# Designing a minibinder for ComFB

The target is the competence protein ComFB from Syntrophomonadaceae, or possibly one domain of it. The binder is a 78-residue miniprotein that faces it with three β-strands and nearby loops.

Target sequence: MEYKLCNIAEQLVWQEIDNVLEQKPDACGCDKCRADIAAYALNKVKPQYVVSRKGEVFARTQSLENSFRVGLLVAITEAVEIVTAYPRHE

Starting binder sequence: NPPSPVGAAVRAKGKWTIIILDENGNLSIRVYPPEGVDTSKMSAKEFAQYIKDNPPEYLKEYDVELDKNGNILFYPKQ

Modelled complex:
Amino acid sequence: MEYKLCNIAEQLVWQEIDNVLEQKPDACGCDKCRADIAAYALNKVKPQYVVSRKGEVFARTQSLENSFRVGLLVAITEAVEIVTAYPRHE
Amino acid sequence: NPPSPVGAAVRAKGKWTIIILDENGNLSIRVYPPEGVDTSKMSAKEFAQYIKDNPPEYLKEYDVELDKNGNILFYPKQ
Repeated sequence: MEYKLCNIAEQLVWQEIDNVLEQKPDACGCDKCRADIAAYALNKVKPQYVVSRKGEVFARTQSLENSFRVGLLVAITEAVEIVTAYPRHE
Repeated sequence: NPPSPVGAAVRAKGKWTIIILDENGNLSIRVYPPEGVDTSKMSAKEFAQYIKDNPPEYLKEYDVELDKNGNILFYPKQ
């Protein structure tokens, strides 16, 4: 069984971006804007590196504390505001 | 152990966005533009105090704190 280094915050961020965008209809949800939002948010939070087997990484995200999830959601909300104001898509 | 926050308020576009994770982990996001009150110029400290004094119904179950970074955080009441 092969093990790999994973930042489980990266697994969580995409789900949380989708959750935030569902509740902000004026925000752009294209692939480029979503990537910009993710990069901004991940640079604002503490990385959550673990060593995990492939296919088990999603289960590890369930162990993250609510305080981390709240901090990530704050960073995503800020990122959405910035990306909406200064989009870098065509 | 200190309690963990379950929500935050974030200033965006001159309004306050309220983020709450309920006891089941479900996310709600609300924009807070109270009628007849201009919150657009409030600092985080001022908005935190305003919410303590005038909690909307969905925030009455929470305590409000300002952290060392200036973030407004919501905690479950005891």

The site on the target is mostly helical. One stretch contributes Asn19, Val20 and Gln23, followed by Lys24 in a loop. Another runs from Asn66 to Glu81 and includes Val70, Leu73, Val74, Thr77 and Glu78.

All structures and binding outcomes here are computed predictions, not laboratory measurements. Every substitution is in the binder, and each variant is compared with the parent sequence, meaning the best design up to that point.

## The sheet face and the loop after strand 1

Does Ile19→Glu + Leu21→Lys strengthen the binder's hold on the target?

Result: No, predicted binding gets much weaker. In the parent sequence these strand 2 residues cover a largely nonpolar patch, with Ile19 against the target's Leu73 and Val74, and Leu21 against its Arg69 and Leu73. The variant cannot be placed reliably on the target. Burying charged groups here is probably costly, and the new lysine may also repel Arg69.

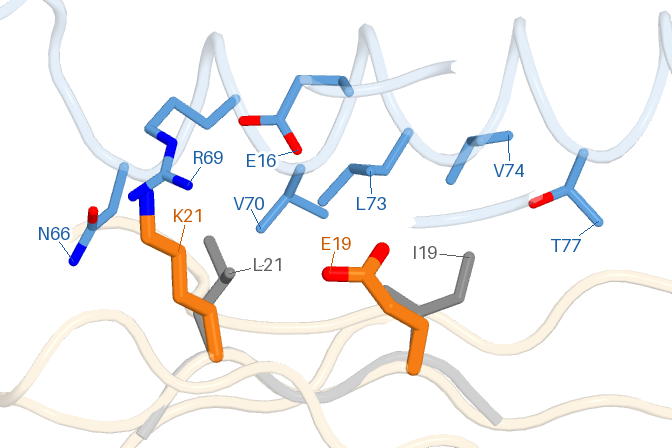
Ile19→Glu and Leu21→Lys laid onto the earlier pose, with old side chains in gray, new ones in orange and target residues, including Arg69, Leu73 and Val74, in blue. Each close-up shows one of several predicted models, with close polar atoms joined by dashes; some don't hold up in repeat predictions, and the text doesn't count them.

What is the effect of Val6→Phe + Lys13→Ser on binding?

Result: Positive, in the prediction. On strand 1, Val6 only grazes the target's Asn66 and Val70, whereas the larger Phe6 rests against Asn66. In the loop, Ser13 gives up the lysine's salt bridge to the target's Asp26 but hydrogen-bonds to the backbone of its Glu81. The binder's Lys15 now forms a salt bridge with Glu81, and its Ala12 reaches the target's Glu78. Either substitution could account for the gain, and both enter the parent sequence.

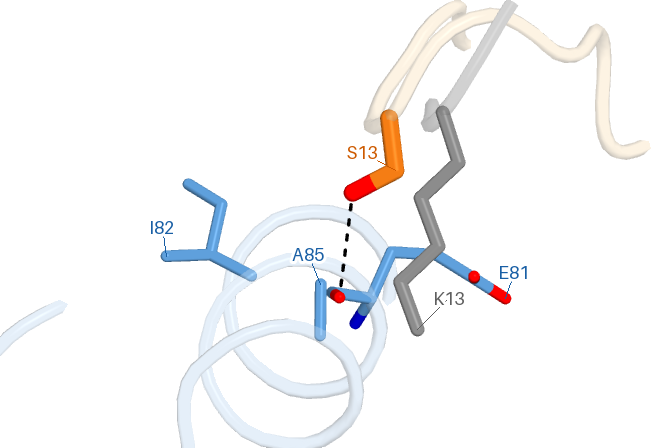
Lys13→Ser near the target's Glu81, Ile82 and Ala85, with the old binder laid onto the new pose.

Does Val10→Ala + Ser28→Arg hurt or help binding?

Result: It is predicted to hurt badly. Val10, on strand 1, sits against the target's Val74, Thr77 and Glu78, while Ser28, on strand 3, just brushes its Gln23. No dependable complex emerges for the variant. Alanine may leave a gap where valine fits, though the bulky arginine could also be responsible.

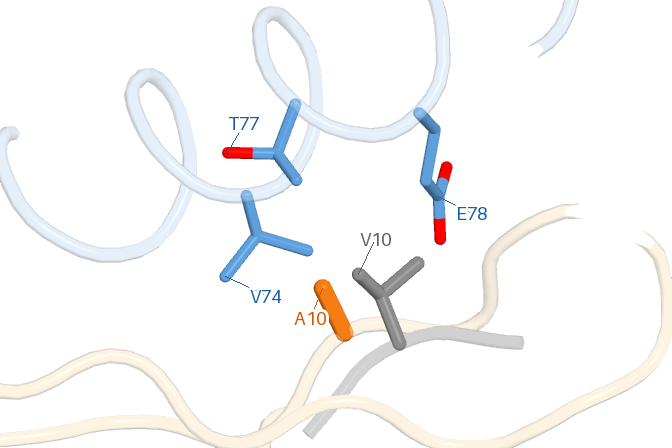
Val10→Ala beside the target's Val74, Thr77 and Glu78.

## Around the target's Thr77

Is the Thr17→Asn variant worth pursuing for binding?

Result: Not on this parent sequence, where it is predicted to bind far worse. The binder's Thr17, on strand 2, leans on the target's Thr77, and with asparagine the binding mode becomes uncertain. Threonine is β-branched and suits a strand, so this version of the binder may depend on its shape and its contact.

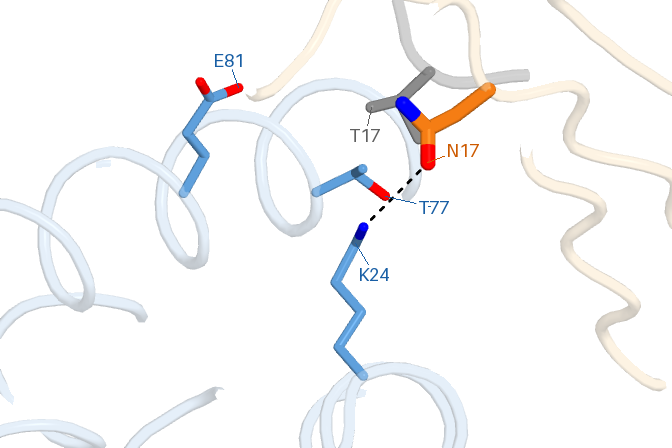
Thr17→Asn with the target's Lys24, Thr77 and Glu81.

Does Thr17→Asn + Glu57→Asp strengthen the hold on the target?

Result: No, modelled binding is much weaker. Asn17 only skims the target's Lys24 and Thr77, and loop position 57 makes no lasting target contact with either side chain. The binder's Ser13 gains a backbone hydrogen bond to the target's Glu81 and its Leu21 reaches Asn66, but the Ala12 contact with Glu78 and the Lys15 salt bridge disappear. Asparagine seems to surrender threonine's contact without finding a firm partner.

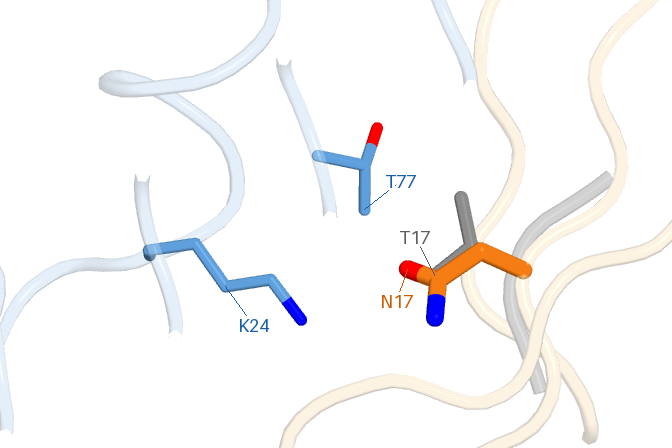
Thr17→Asn near the target's Lys24 and Thr77, with the old binder laid onto the new pose.

What does Ala12→Leu + Lys60→Ser do to binding?

Result: Negative, and strongly so in the prediction. Ala12, on strand 1, touches the target's Glu78 and Glu81. Leu12 instead meets Gln23, Lys24, Thr77 and Glu81, and the binder shifts. Its Ser13 gains hydrogen bonds to the target's Lys24 and Glu81, but its Val10 leaves Glu78 and its Lys15 leaves Glu81. Loop position 60 stays out of the interface, so the larger leucine is the likelier cause of the movement.

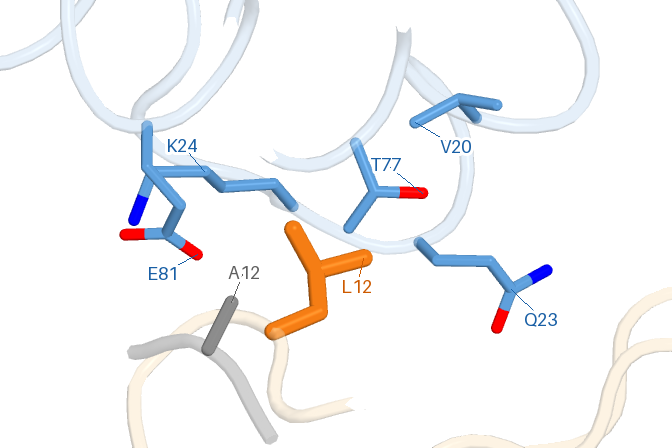
Ala12→Leu among the target's Gln23, Lys24, Thr77 and Glu81, with the old binder laid onto the new pose.

Does Ala12→Leu alone hurt or help?

Result: It hurts predicted binding considerably. Leu12 again trades the target's Glu78 for Lys24 and Thr77, while keeping Glu81. The binder's Leu21 picks up the target's Val70, but its Thr17 comes off Thr77 and its Lys15 salt bridge is lost. In this setting leucine appears to gain contacts at its neighbors' expense.

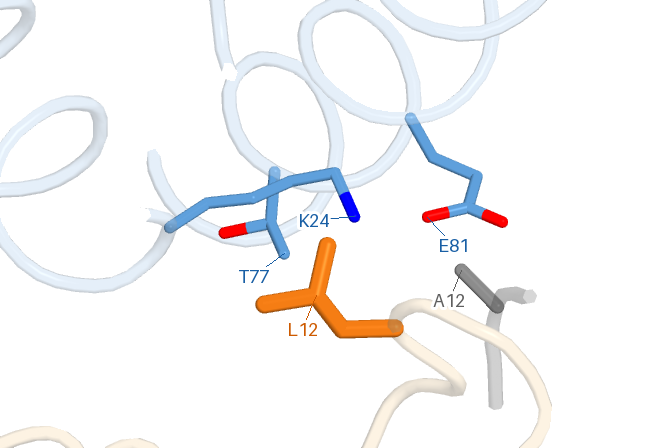
Ala12→Leu by the target's Lys24, Thr77 and Glu81, with the old binder laid onto the new pose.

## The middle and edges of the sheet

Is the Ile19→Val + Leu21→Ser variant worth pursuing?

Result: No, it is expected to bind far worse. In the parent sequence, Ile19 spans the target's Leu73, Val74 and Thr77, and Leu21 lies against its Arg69 and Leu73. With the smaller pair, the prediction settles on no convincing arrangement. No charge is added this time, which suggests that the patch needs nonpolar bulk from at least one of these positions.

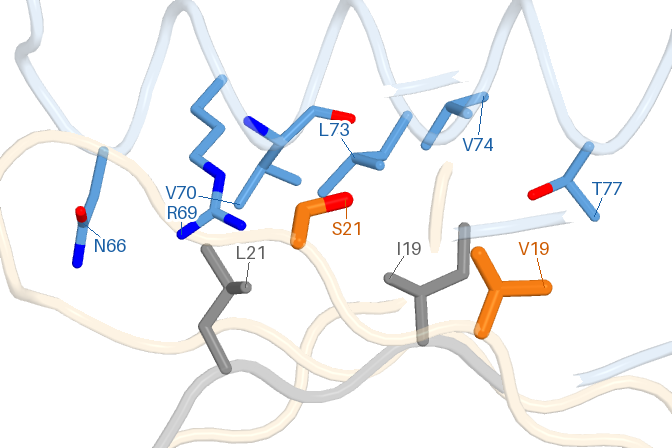
Ile19→Val and Leu21→Ser laid onto the earlier pose, near the target's Arg69, Leu73, Val74 and Thr77.

Does Asn1→Gln + Ala12→Leu tighten the binder's grip?

Result: No, the predicted grip is much weaker. Neither residue at the binder's N-terminus engages the target steadily. Leu12 leaves the target's Glu78 and lies among Gln23, Lys24, Thr77 and Glu81 as the binder moves. New hydrogen bonds from the binder's Ser13 apparently do not make up for its Thr17 and Lys15 losing their partners.

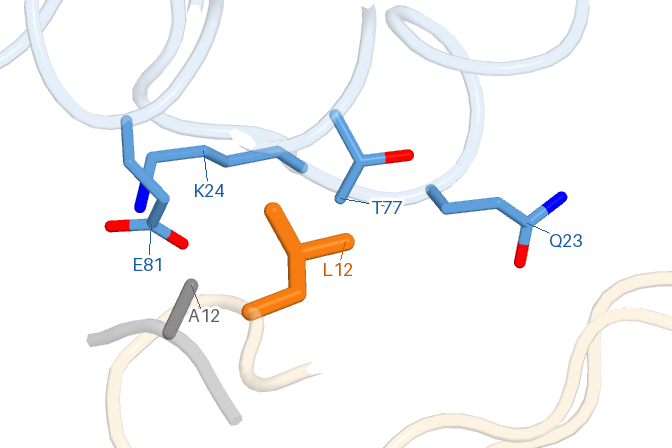
Ala12→Leu with the target's Gln23, Lys24, Thr77 and Glu81, the old binder laid onto the new pose.

What is the effect of Pro5→Thr + Ile29→Ser?

Result: Negative, by a wide predicted margin. Pro5, in the N-terminal loop, touches the target's Ser67. Ile29, on strand 3, nestles against its Val20 and Gln23 and makes a backbone hydrogen bond to Gln23. The variant has no trustworthy placement. Serine probably covers Val20 poorly, and losing proline's rigidity may add to the cost.

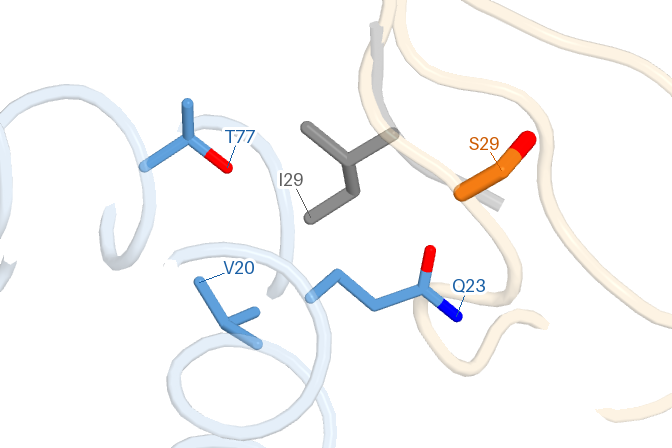
Ile29→Ser laid onto the earlier pose, beside the target's Val20, Gln23 and Thr77.

Does Ala12→Leu + Pro33→Glu hurt or help binding?

Result: It helps, according to the prediction. Leu12 now keeps alanine's contacts with the target's Glu78 and Glu81, adds Thr77 and stays clear of Lys24. The binder's Pro5 gains a backbone hydrogen bond to the target's Asn66, and its Ser13 gains a hydrogen bond to Glu81. Its Val10 loses Thr77, and its Lys15 salt bridge goes again, so that bridge appears dispensable.

Since leucine alone fares badly, Pro33→Glu makes the difference in its presence. Loop position 33 has no stable target contact before or after, so the contacts do not explain how. Both substitutions join the parent sequence.

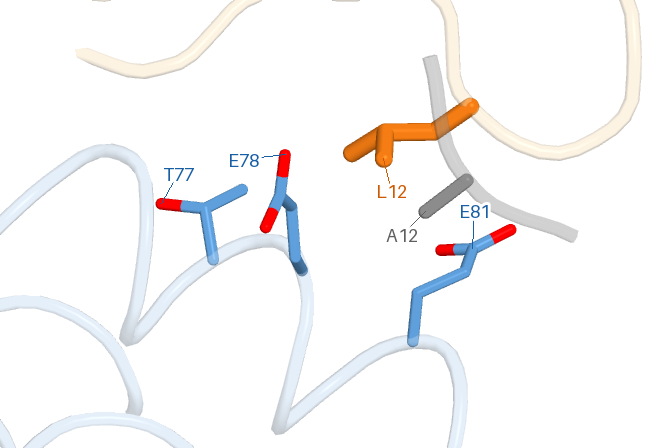
Ala12→Leu with the target's Thr77, Glu78 and Glu81.

## The N-terminal loop and the three strands

Is the Ser4→Tyr variant worth pursuing for binding?

Result: No, it is predicted to bind worse. The binder's Ser4 lightly touches the target's Glu65 and Asn66. Tyr4 makes fuller contact with Asn66, but across the interface the binder's Leu12 loses the target's Glu81. A large ring at one end may disturb the fit at the other.

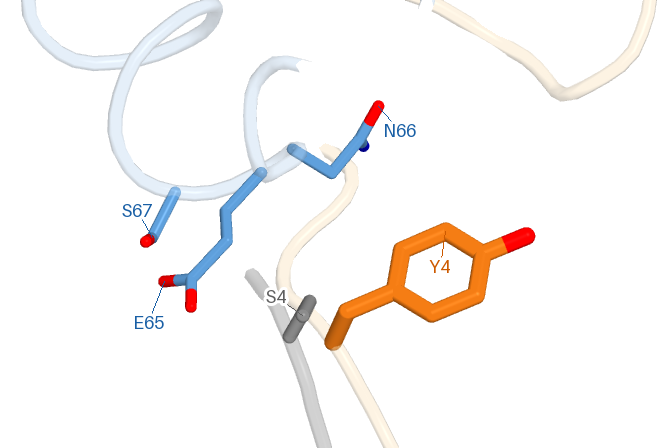
Ser4→Tyr near the target's Glu65, Asn66 and Ser67.

Does Val10→Glu strengthen the hold on the target?

Result: No, computed binding drops sharply. Val10 contacts the target's Val74 and Glu78, whereas Glu10 keeps only Val74. The backbone hydrogen bond from the binder's Ile29 to the target's Gln23 also goes. A carboxylate is probably ill suited to a spot between a nonpolar valine and another acid.

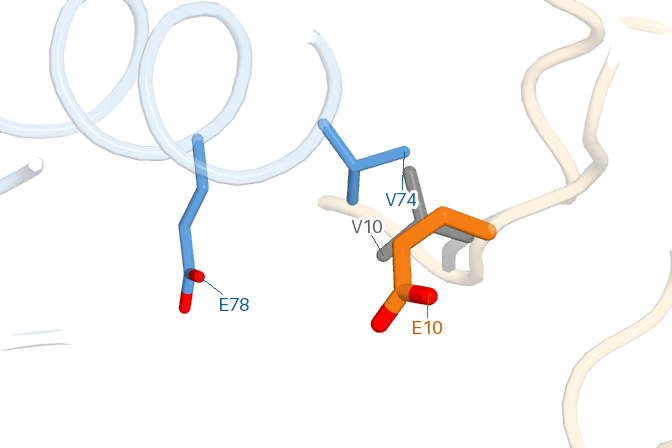
Val10→Glu beside the target's Val74 and Glu78.

How does Leu27→Phe + Ile29→Ser affect binding?

Result: Negatively, with a large predicted loss. On strand 3, Phe27 retains leucine's contacts with the target's Asn19, Val20, Gln23 and Leu73, including the backbone hydrogen bond to Gln23. Ser29 loses isoleucine's Val20 contact and its bond to Gln23, and only grazes Gln23 and Thr77. The binder's Pro5 also loses its bond to the target's Asn66. The contacts point toward serine as the problem, though neither substitution is tested alone.

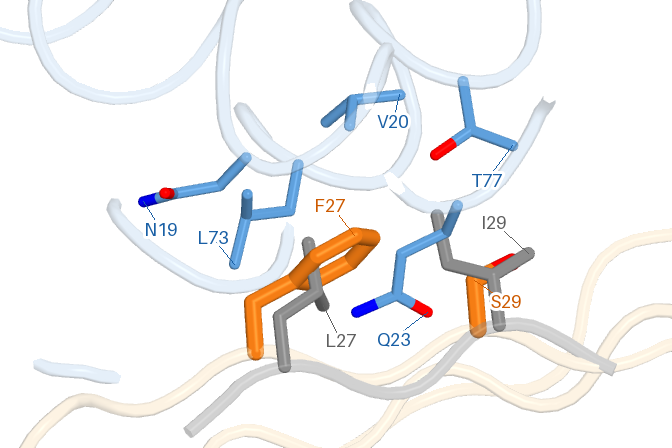
Leu27→Phe and Ile29→Ser with the target's Asn19, Val20, Gln23, Leu73 and Thr77.

Does Gly7→Ala + Ile19→Glu hurt or help?

Result: It is expected to hurt severely. The binder's Gly7, on strand 1, sits just within reach of the target's Val70, and its Ile19 covers Leu73, Val74 and Thr77. The variant yields no reliable bound structure. As in the earlier Glu19 variant, a charge on the nonpolar patch is the likely culprit, although alanine might also crowd Val70.

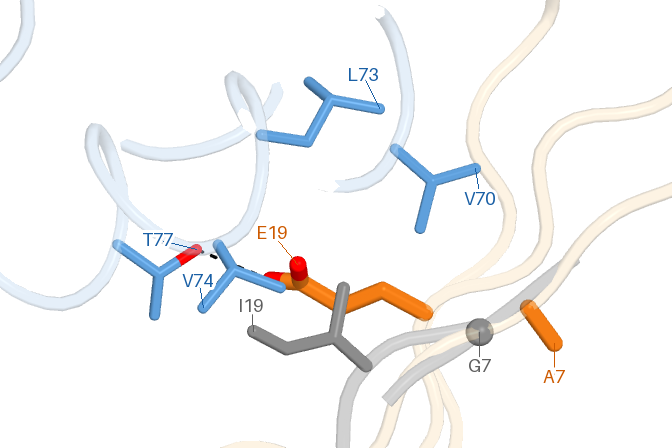
Ile19→Glu and Gly7→Ala near the target's Val70, Leu73, Val74 and Thr77.

Is Thr17→Asn worth pursuing on the current parent sequence?

Result: Yes, it is predicted to bind better. In the parent sequence that carries Leu12 and Glu33, Thr17 has only a faint contact with the target's Thr77. Asn17 instead hydrogen-bonds to the target's Lys24. With the binder's Leu12 now covering Thr77, threonine presumably has less to contribute, and the amide finds the partner it lacked in earlier variants. The substitution is kept.

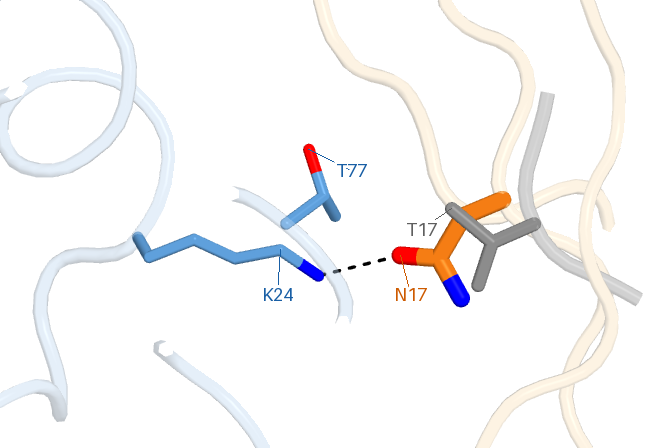
Thr17→Asn with the target's Lys24 and Thr77.

## What ComFB wants from a binder

The best design carries Val6→Phe + Ala12→Leu + Lys13→Ser + Thr17→Asn + Pro33→Glu. It is predicted to bind far better than the starting binder, and its interface is modelled with confidence.

Final binder sequence: NPPSPFGAAVRLSGKWNIIILDENGNLSIRVYEPEGVDTSKMSAKEFAQYIKDNPPEYLKEYDVELDKNGNILFYPKQ

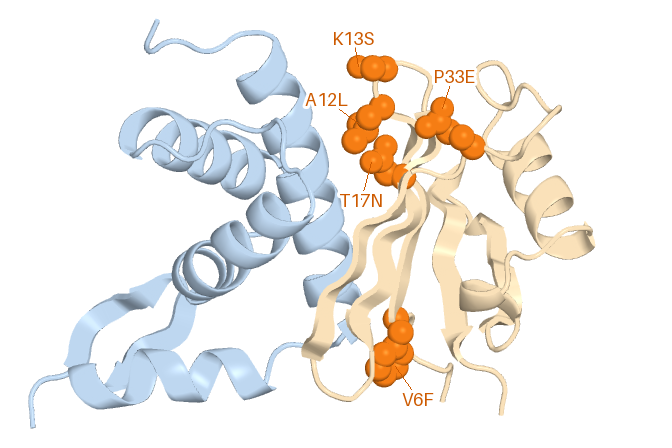
The whole final complex, with the target in pale blue, the binder in pale orange and side chains that differ from the start as orange spheres.

The predictions favor a nonpolar sheet face, with the binder's Val10, Ile19 and Leu21 covering the target's Leu73 and Val74. Beside them, the binder's Leu27 and Ile29 cover the target's Val20 and hydrogen-bond through their backbones to its Gln23.

At the edges, they favor the binder's Pro5 and Phe6 by the target's Asn66, and small polar side chains that reach a partner: Ser13 for the target's Glu81 and Asn17 for its Lys24. The binder's Leu12 is favored over the target's Thr77, Glu78 and Glu81, but only alongside Glu33, and Asn17 only once that pair is present.

The predictions argue against tyrosine at binder position 4, an acid at 10 or 19, and variants that shrink the side chains at 10, 19, 21 or 29, though most of that evidence comes from paired substitutions.